# Residue replacements in a minibinder against a TetR family regulator

The binder covered a largely helical surface of a TetR family transcriptional regulator from Bacillota, where nonpolar side chains lay among polar and charged ones. All structures and effects described here were predicted, and none came from a binding measurement.

Target sequence: MEKSSDILTKEQILIATEDTLRRFGVAKSSVTDVAKVLGVSHGTIYRHFKSKAELLEGVTEKWLNEKIIDPLTEICQDSSVLGIPHLKRYIQTLIELKQYYARDDEEMFGMYTRVTEQAADLIDQHIAHIVDQLADIIARGGITVDQPTQLARTLFYATTRFHHPAHAYEWKSPAIEREFSEVWMLLEKGIS

Starting binder sequence: MKLTPREFLKLISALFDAFFDALDAAADNSDGDDGEVNRRRYRATPRFDRVIFGLMLAYYRQNQ

The predicted pose of the binder on its target:
């Protein structure tokens, strides 16, 4: 028989938690359900996560990293594109991923929305990661600015209507693509 | 307004800085409920974004 506490990792718990949330829904899932999936005690889960809220934050972080950050990291690290086209590709991919998962992965996107309302530190870290990658693209691309991080922050926040979960109800609009194009053309002229 | 696109971008940057400075000041003066601070930020952000979005579209369309 396996010693649950000695070999159980945070990652294994988060995988089981995501499975439980997908099966029963975020509202109806409990720490006990997760413990049952893993074949461990409630106390074993508690050594890693102190509450359902902590579990949800962990799953949200994992989900954001896998669905959003990892693909964006590949874009950021793509040395075949530089400058303003590289920035556009990154931001456009961010928008496409968030809008896609709002439709394709509604339960987990809903969890992300709720966690965004409740967990400033997690969401601040998510945003900081994206801003840092944007700043990296700016600096490597020879875009002439005094403060690459400040420009990256401005570009992130100027486009939040298209990728922040509070705006998700607007993403079904037939005008959404045109409005992004208009905003981007303005931002691009401001950088150039 | 006689702003170039670069000057307009600097204006937008300054407006975001002022907004977040105001949110941080409100959080520092609150009675200390982190959940309520986050809900306030969550509610305020879309309203501010709509103002900024409106400014960007108006500027872009006037300069076509």

The 64-residue binder met the target with two helices. Residues numbered above 100 belong to the target, and all others to the binder. Each variant was made from, and compared with, the template: the best design so far, initially the starting binder.

## Y42F and L57M

In helix 2, Y42 lay against target T116, E117, H164 and A166, and L57 against E182. Predicted affinity was essentially unchanged, so the template was kept. F42 retained those neighbors and added T113, while M57 added V183. The tyrosine hydroxyl appeared dispensable here.

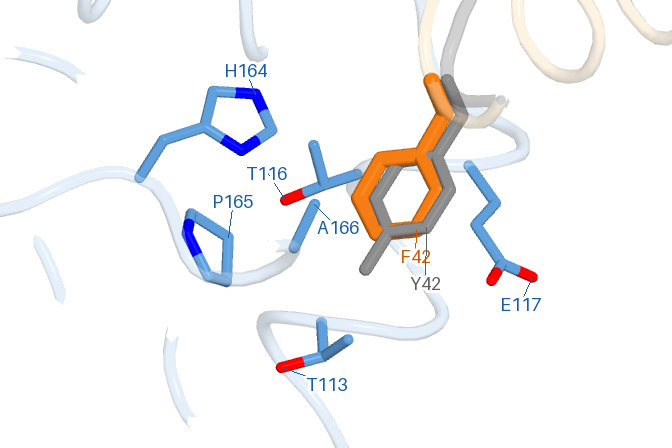
Y42F, with the old side chain in gray, the new one in orange, and target residues including T116, E117 and H164 in blue. Each close-up shows one of several predicted models, with close polar atoms joined by dashes; the text goes by what most predictions agree on, which may be fewer bonds.

## N38Y and R61N

On helix 2, N38 touched target E117, Q118 and A120, while R61 formed a salt bridge with E182 near the like-charged R178. The variant was computed to be neutral and was not adopted. Y38 met D124, and N61 had no stable partner. Losing an attraction and a repulsion together may have balanced out.

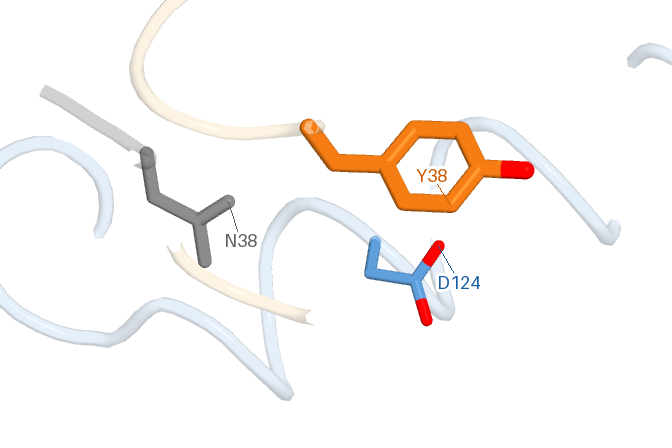
N38Y beside target D124, with the old binder superimposed on the new pose.

## L9T and I12M

In helix 1, L9 rested on target T154 and G190, and I12 grazed T154. Predicted binding was weaker. T9 scarcely reached either partner, and M12 only brushed L187. The short, polar threonine probably filled the leucine's space poorly.

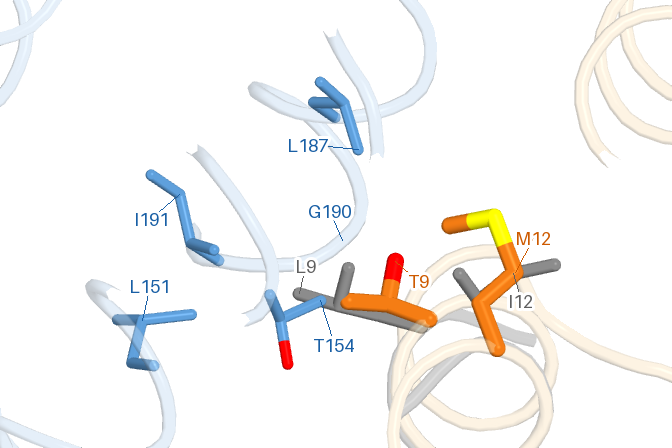
L9T and I12M with target T154, L187 and G190.

## F20D and Y42F

F20 in helix 1 contacted target Y157, and Y42 sat among T116, E117, H164 and A166. The variant scored level with the template, which was retained. D20 formed a salt bridge with R153 and F42 added T113 and P165, but binder R50 lost its bridge to E170. The new charge pair may have offset the lost contacts.

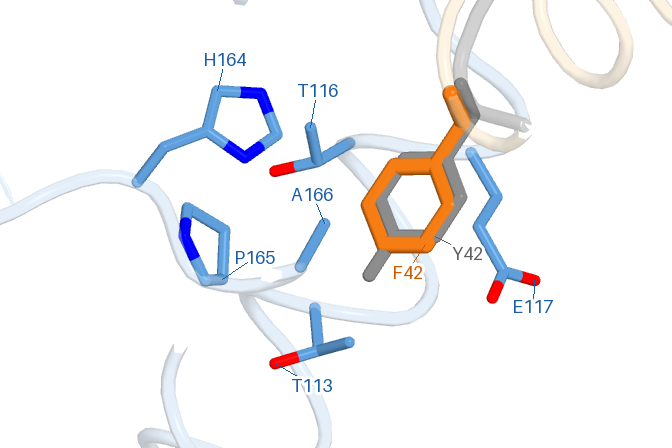
Y42F among target T113, T116, E117, H164, P165 and A166.

## F16P and N38D

F16, within helix 1, lay against target Y157 and A158, and N38 adjoined E117, Q118 and A120. Predicted affinity decreased sharply. The binder could not be placed reliably, so new contacts could not be assigned. Proline lacks the amide hydrogen that a helix relies on and plausibly distorted helix 1, although an aspartate near acidic E117 and D124 may also have contributed.

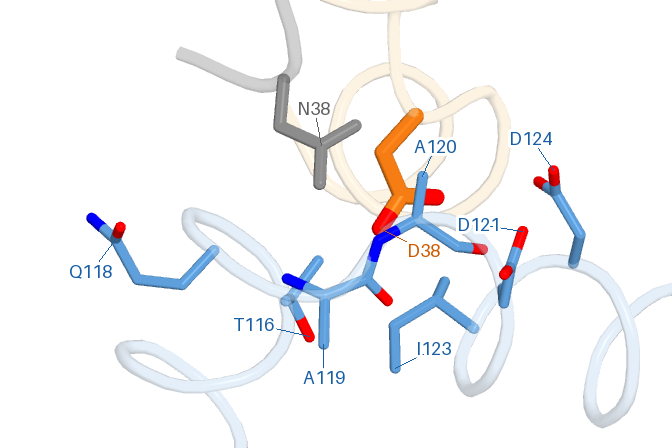
N38D near target Q118, A120 and D124, with the variant superimposed on the template's pose.

## P5Q and D49T

P5 in helix 1 touched target K189, while D49 in helix 2 contacted T160 and hydrogen-bonded to H167. Predicted binding hardly changed, and the template stood. Q5 and T49 kept these interactions, suggesting that position 49 could engage H167 without a negative charge.

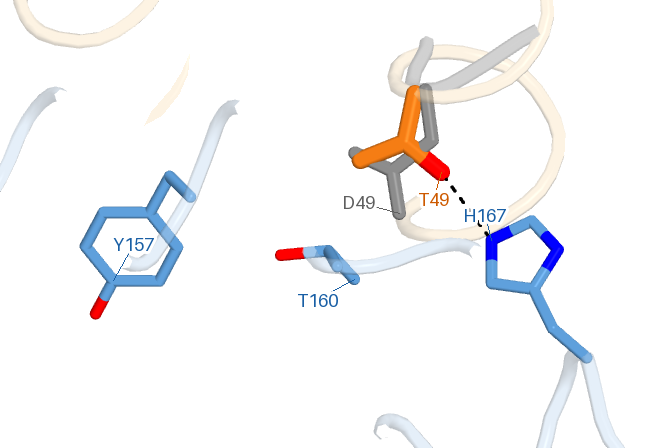
D49T with target Y157, T160 and H167.

## F16V and F53A

F16 covered target Y157 and A158, and F53 in helix 2 lay among R161, F162, E179 and V183. The pair was equivalent to the template by the score and was not carried forward. V16 kept only Y157, and A53 only R161. New contacts from binder M56 to L187 and L57 to V183, with a salt bridge from R61 to E179, may have compensated.

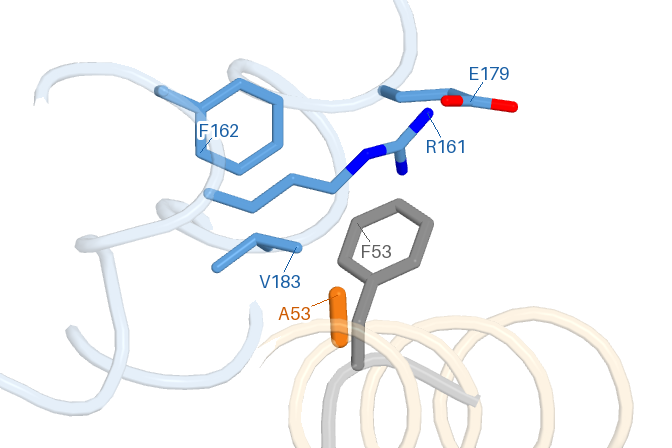
F53A with target R161, F162, E179 and V183.

## M1P and T45F

Neither M1, in the terminal loop, nor T45, in helix 2, touched the target consistently. Predicted affinity increased, and this variant became the template. P1 remained unengaged, whereas F45 settled against target Y157, T160 and H164. A large ring bridging a gap that threonine could not span was the likely cause, though neither replacement was tested alone.

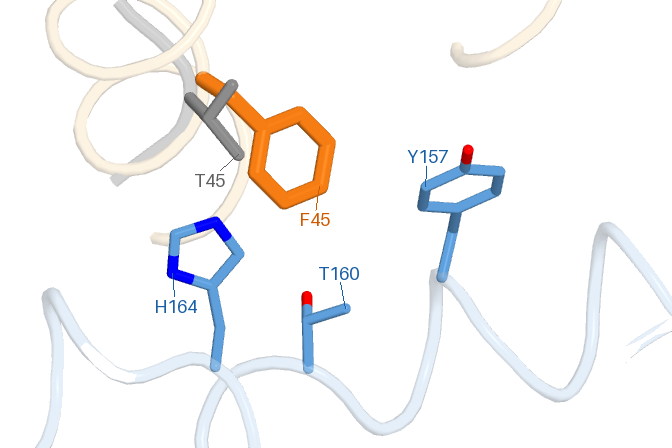
T45F with target Y157, T160 and H164.

## F53Y and R61L

F53 contacted target R161, F162, E179 and V183, and R61 paired with E182. The replacements were computed to be unfavorable. Y53 lost F162, L61 found no lasting partner, and binder L57 and Y60 parted from E182 and L186, respectively. Since R61 had been replaced earlier without apparent cost, a poor fit of the added hydroxyl seemed the likelier explanation.

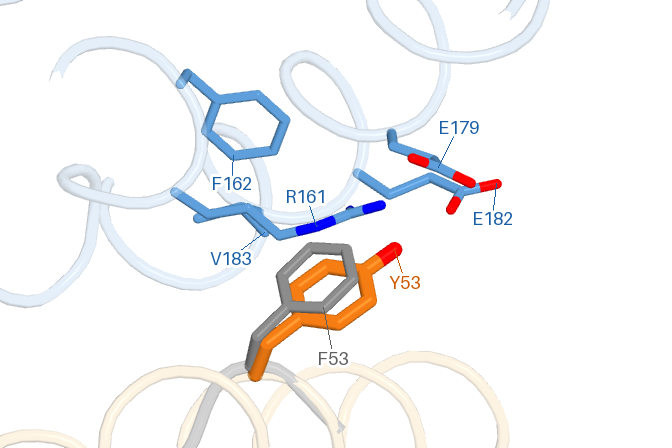
F53Y amid target R161, F162, E179, E182 and V183.

## F16V and N38L

F16 touched target Y157 and A158. In this template, N38 hydrogen-bonded to the backbone of T116 and E117 and contacted Q118 and A120. Predicted binding was stronger, and both replacements joined M1P and T45F in the template. V16 kept Y157, and L38 lay against A120 and D124. Binder R39 gained Q118 and A120, and Y42 gained a hydrogen bond to T116. Leucine may have reseated this end of helix 2, but its effect was not separated from that of valine.

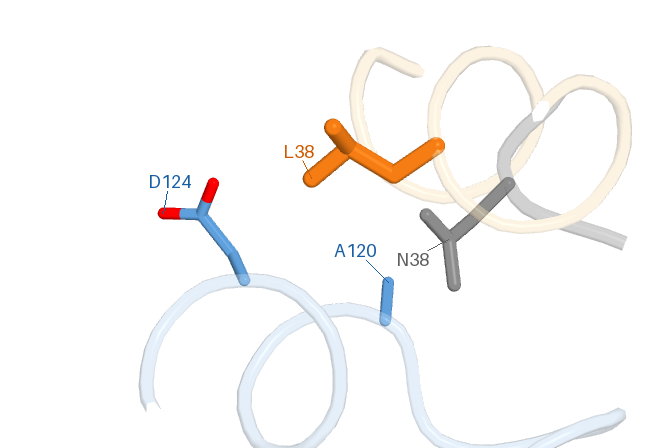
N38L with target A120 and D124, the old binder superimposed on the new pose.

## F20Y and I52N

F20 rested on target Y157, while I52 in helix 2 had no persistent target contact. The variant was far inferior by the score. Y20 kept Y157, N52 skimmed Y157 and A158, and binder L38 and R39 lost recently gained contacts. Asparagine may have disturbed nonpolar packing between the binder's helices, although a cost from the hydroxyl of Y20 was also possible.

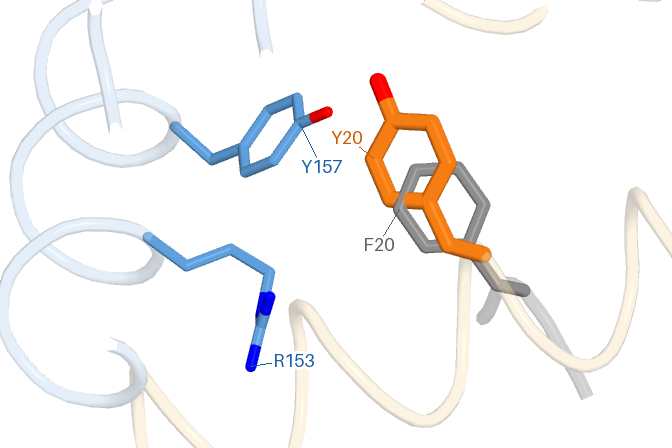
F20Y with target R153 and Y157.

## L9I and F20Y

L9 contacted target T154 and G190, and F20 contacted Y157. Together, the replacements were predicted to weaken binding greatly. I9 exchanged T154 for L187, and Y20 stayed on Y157. Polar links from binder S13 to Q150, Y42 to T116 and R50 to E170 disappeared. The β-branched isoleucine may have shifted helix 1, but F20Y, now common to two large losses, was also suspect.

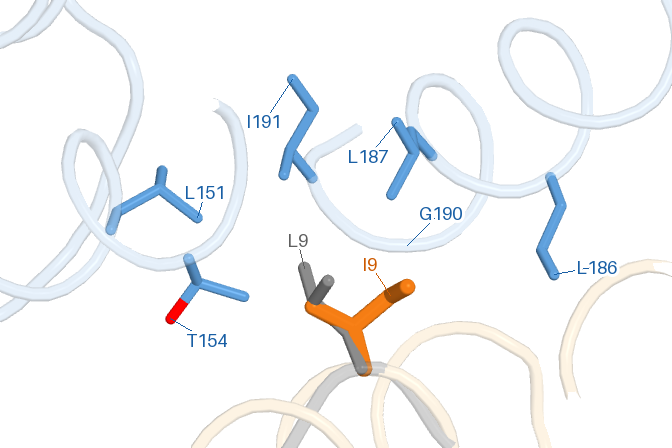
L9I with target T154, L187 and G190.

## R6L and F45A

R6 in helix 1 grazed target G190, and F45 lay against Y157 and T160. A large decrease in predicted affinity followed. L6 remained as marginal as the arginine, while A45 lost both partners and only brushed H164. This supported the inference that the ring at position 45 mattered.

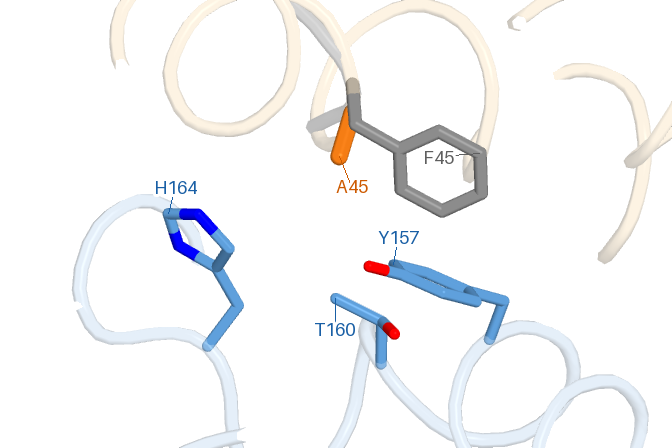
F45A with target Y157, T160 and H164.

## L9A and R50H

L9 sat on target T154 and G190, while R50 in helix 2 hydrogen-bonded to Y169 and paired with E170. Predicted affinity decreased. A9 kept only G190, and the shorter, mostly neutral H50 made neither polar interaction. Either loss could have accounted for the result.

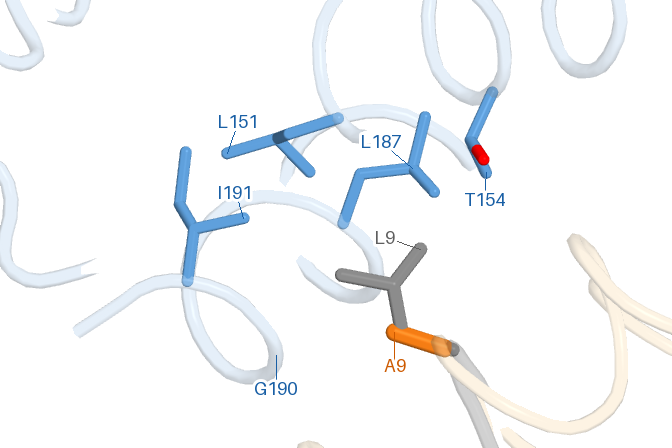
L9A with target L151, T154 and G190.

## F53R and Y60N

F53 adjoined target R161, F162, E179 and V183, and Y60, late in helix 2, covered E182, M185 and L186. The pair was computed to be strongly unfavorable. R53 retained only the like-charged R161, and N60 hardly reached L186. Because alanine had been tolerated at position 53, repulsion or the missing Y60 ring seemed more likely causes than removal of F53 itself.

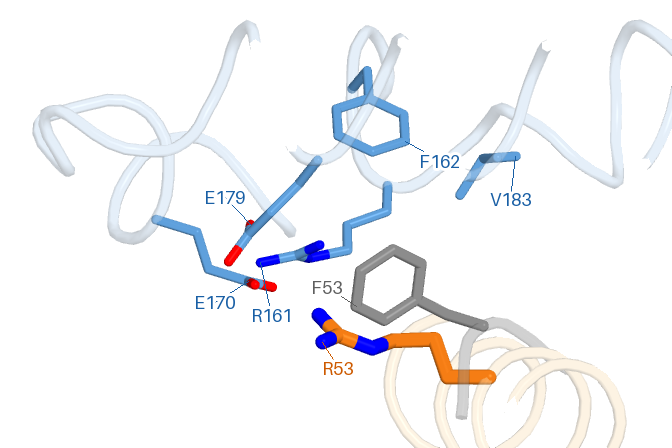
F53R with target R161, F162 and E179.

## R6Q and P46L

R6 lightly touched target G190, and P46 in helix 2 nestled against H164, A166 and H167. The variant was inferior by the score. Q6 gained a hydrogen bond to the K189 backbone, but L46 kept only A166, and binder L38 and R39 lost contacts. The bulkier leucine may have displaced helix 2.

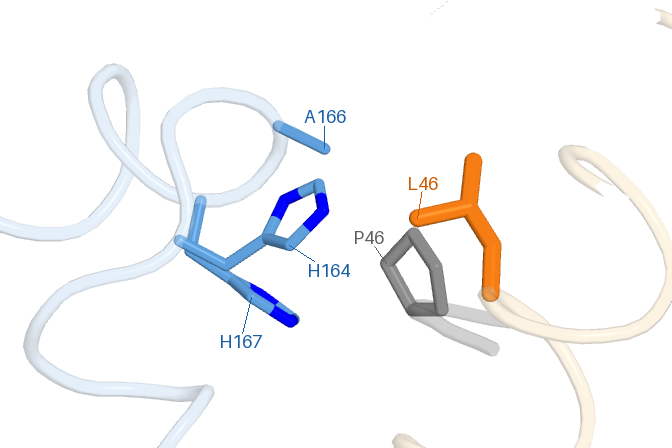
P46L with target H164, A166 and H167.

## F8Y and R39N

F8 in helix 1 contacted target L186, and R39 in helix 2 lay along E117, Q118 and A120. Predicted binding was much weaker. Both positions kept their partners, and N39 added hydrogen bonds to the backbone of Q118 and A120, so the contacts did not explain the loss.

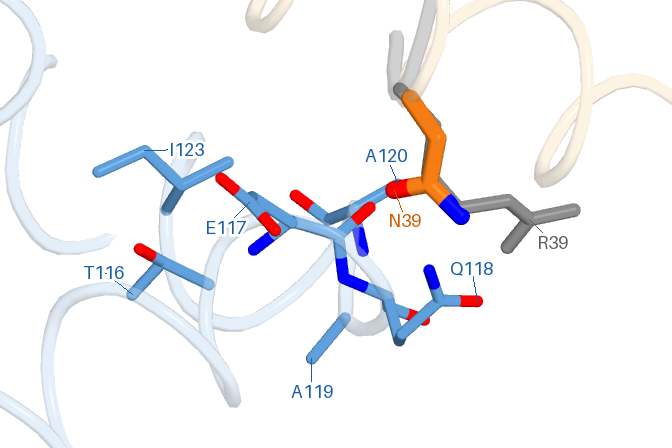
R39N with target E117, Q118 and A120.

## The design with M1P, F16V, N38L and T45F

The last template, carrying these four replacements, was the best design overall. Its predicted binding was stronger than that of the starting binder, and its interface was modelled with confidence.

Final binder sequence: PKLTPREFLKLISALVDAFFDALDAAADNSDGDDGEVLRRRYRAFPRFDRVIFGLMLAYYRQNQ

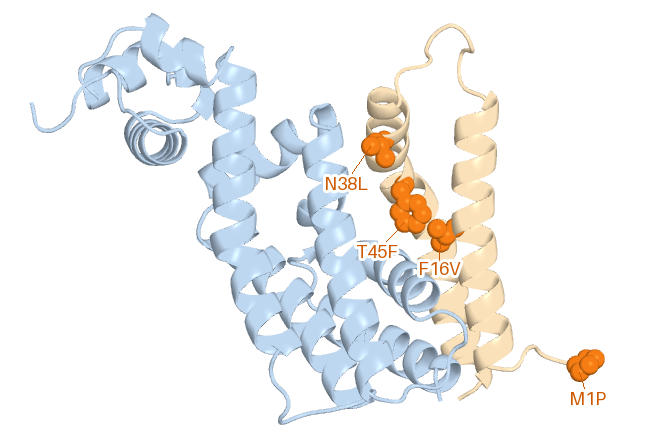
The final complex, with the target in pale blue, the binder in pale orange and the replaced side chains as orange spheres.

On helix 2, the predictions favored an aromatic ring at position 45 against target Y157 and T160, leucine at 38 beside A120 and D124, and compact proline at 46. They also favored keeping R39, a long cationic side chain at 50 for E170, and a ring at 60 over M185 and L186. On helix 1, leucine was preferred at position 9, against T154 and G190, and valine sufficed at 16. Position 42 accepted tyrosine or phenylalanine, and position 49 accepted aspartate or threonine as a hydrogen-bond partner for H167.

The predictions disfavored designs with proline at 16, asparagine at 52, arginine at 53 beside target R161, or tyrosine in place of F8, F20 or F53. Because every variant carried two replacements, each of these single-position preferences remained an inference.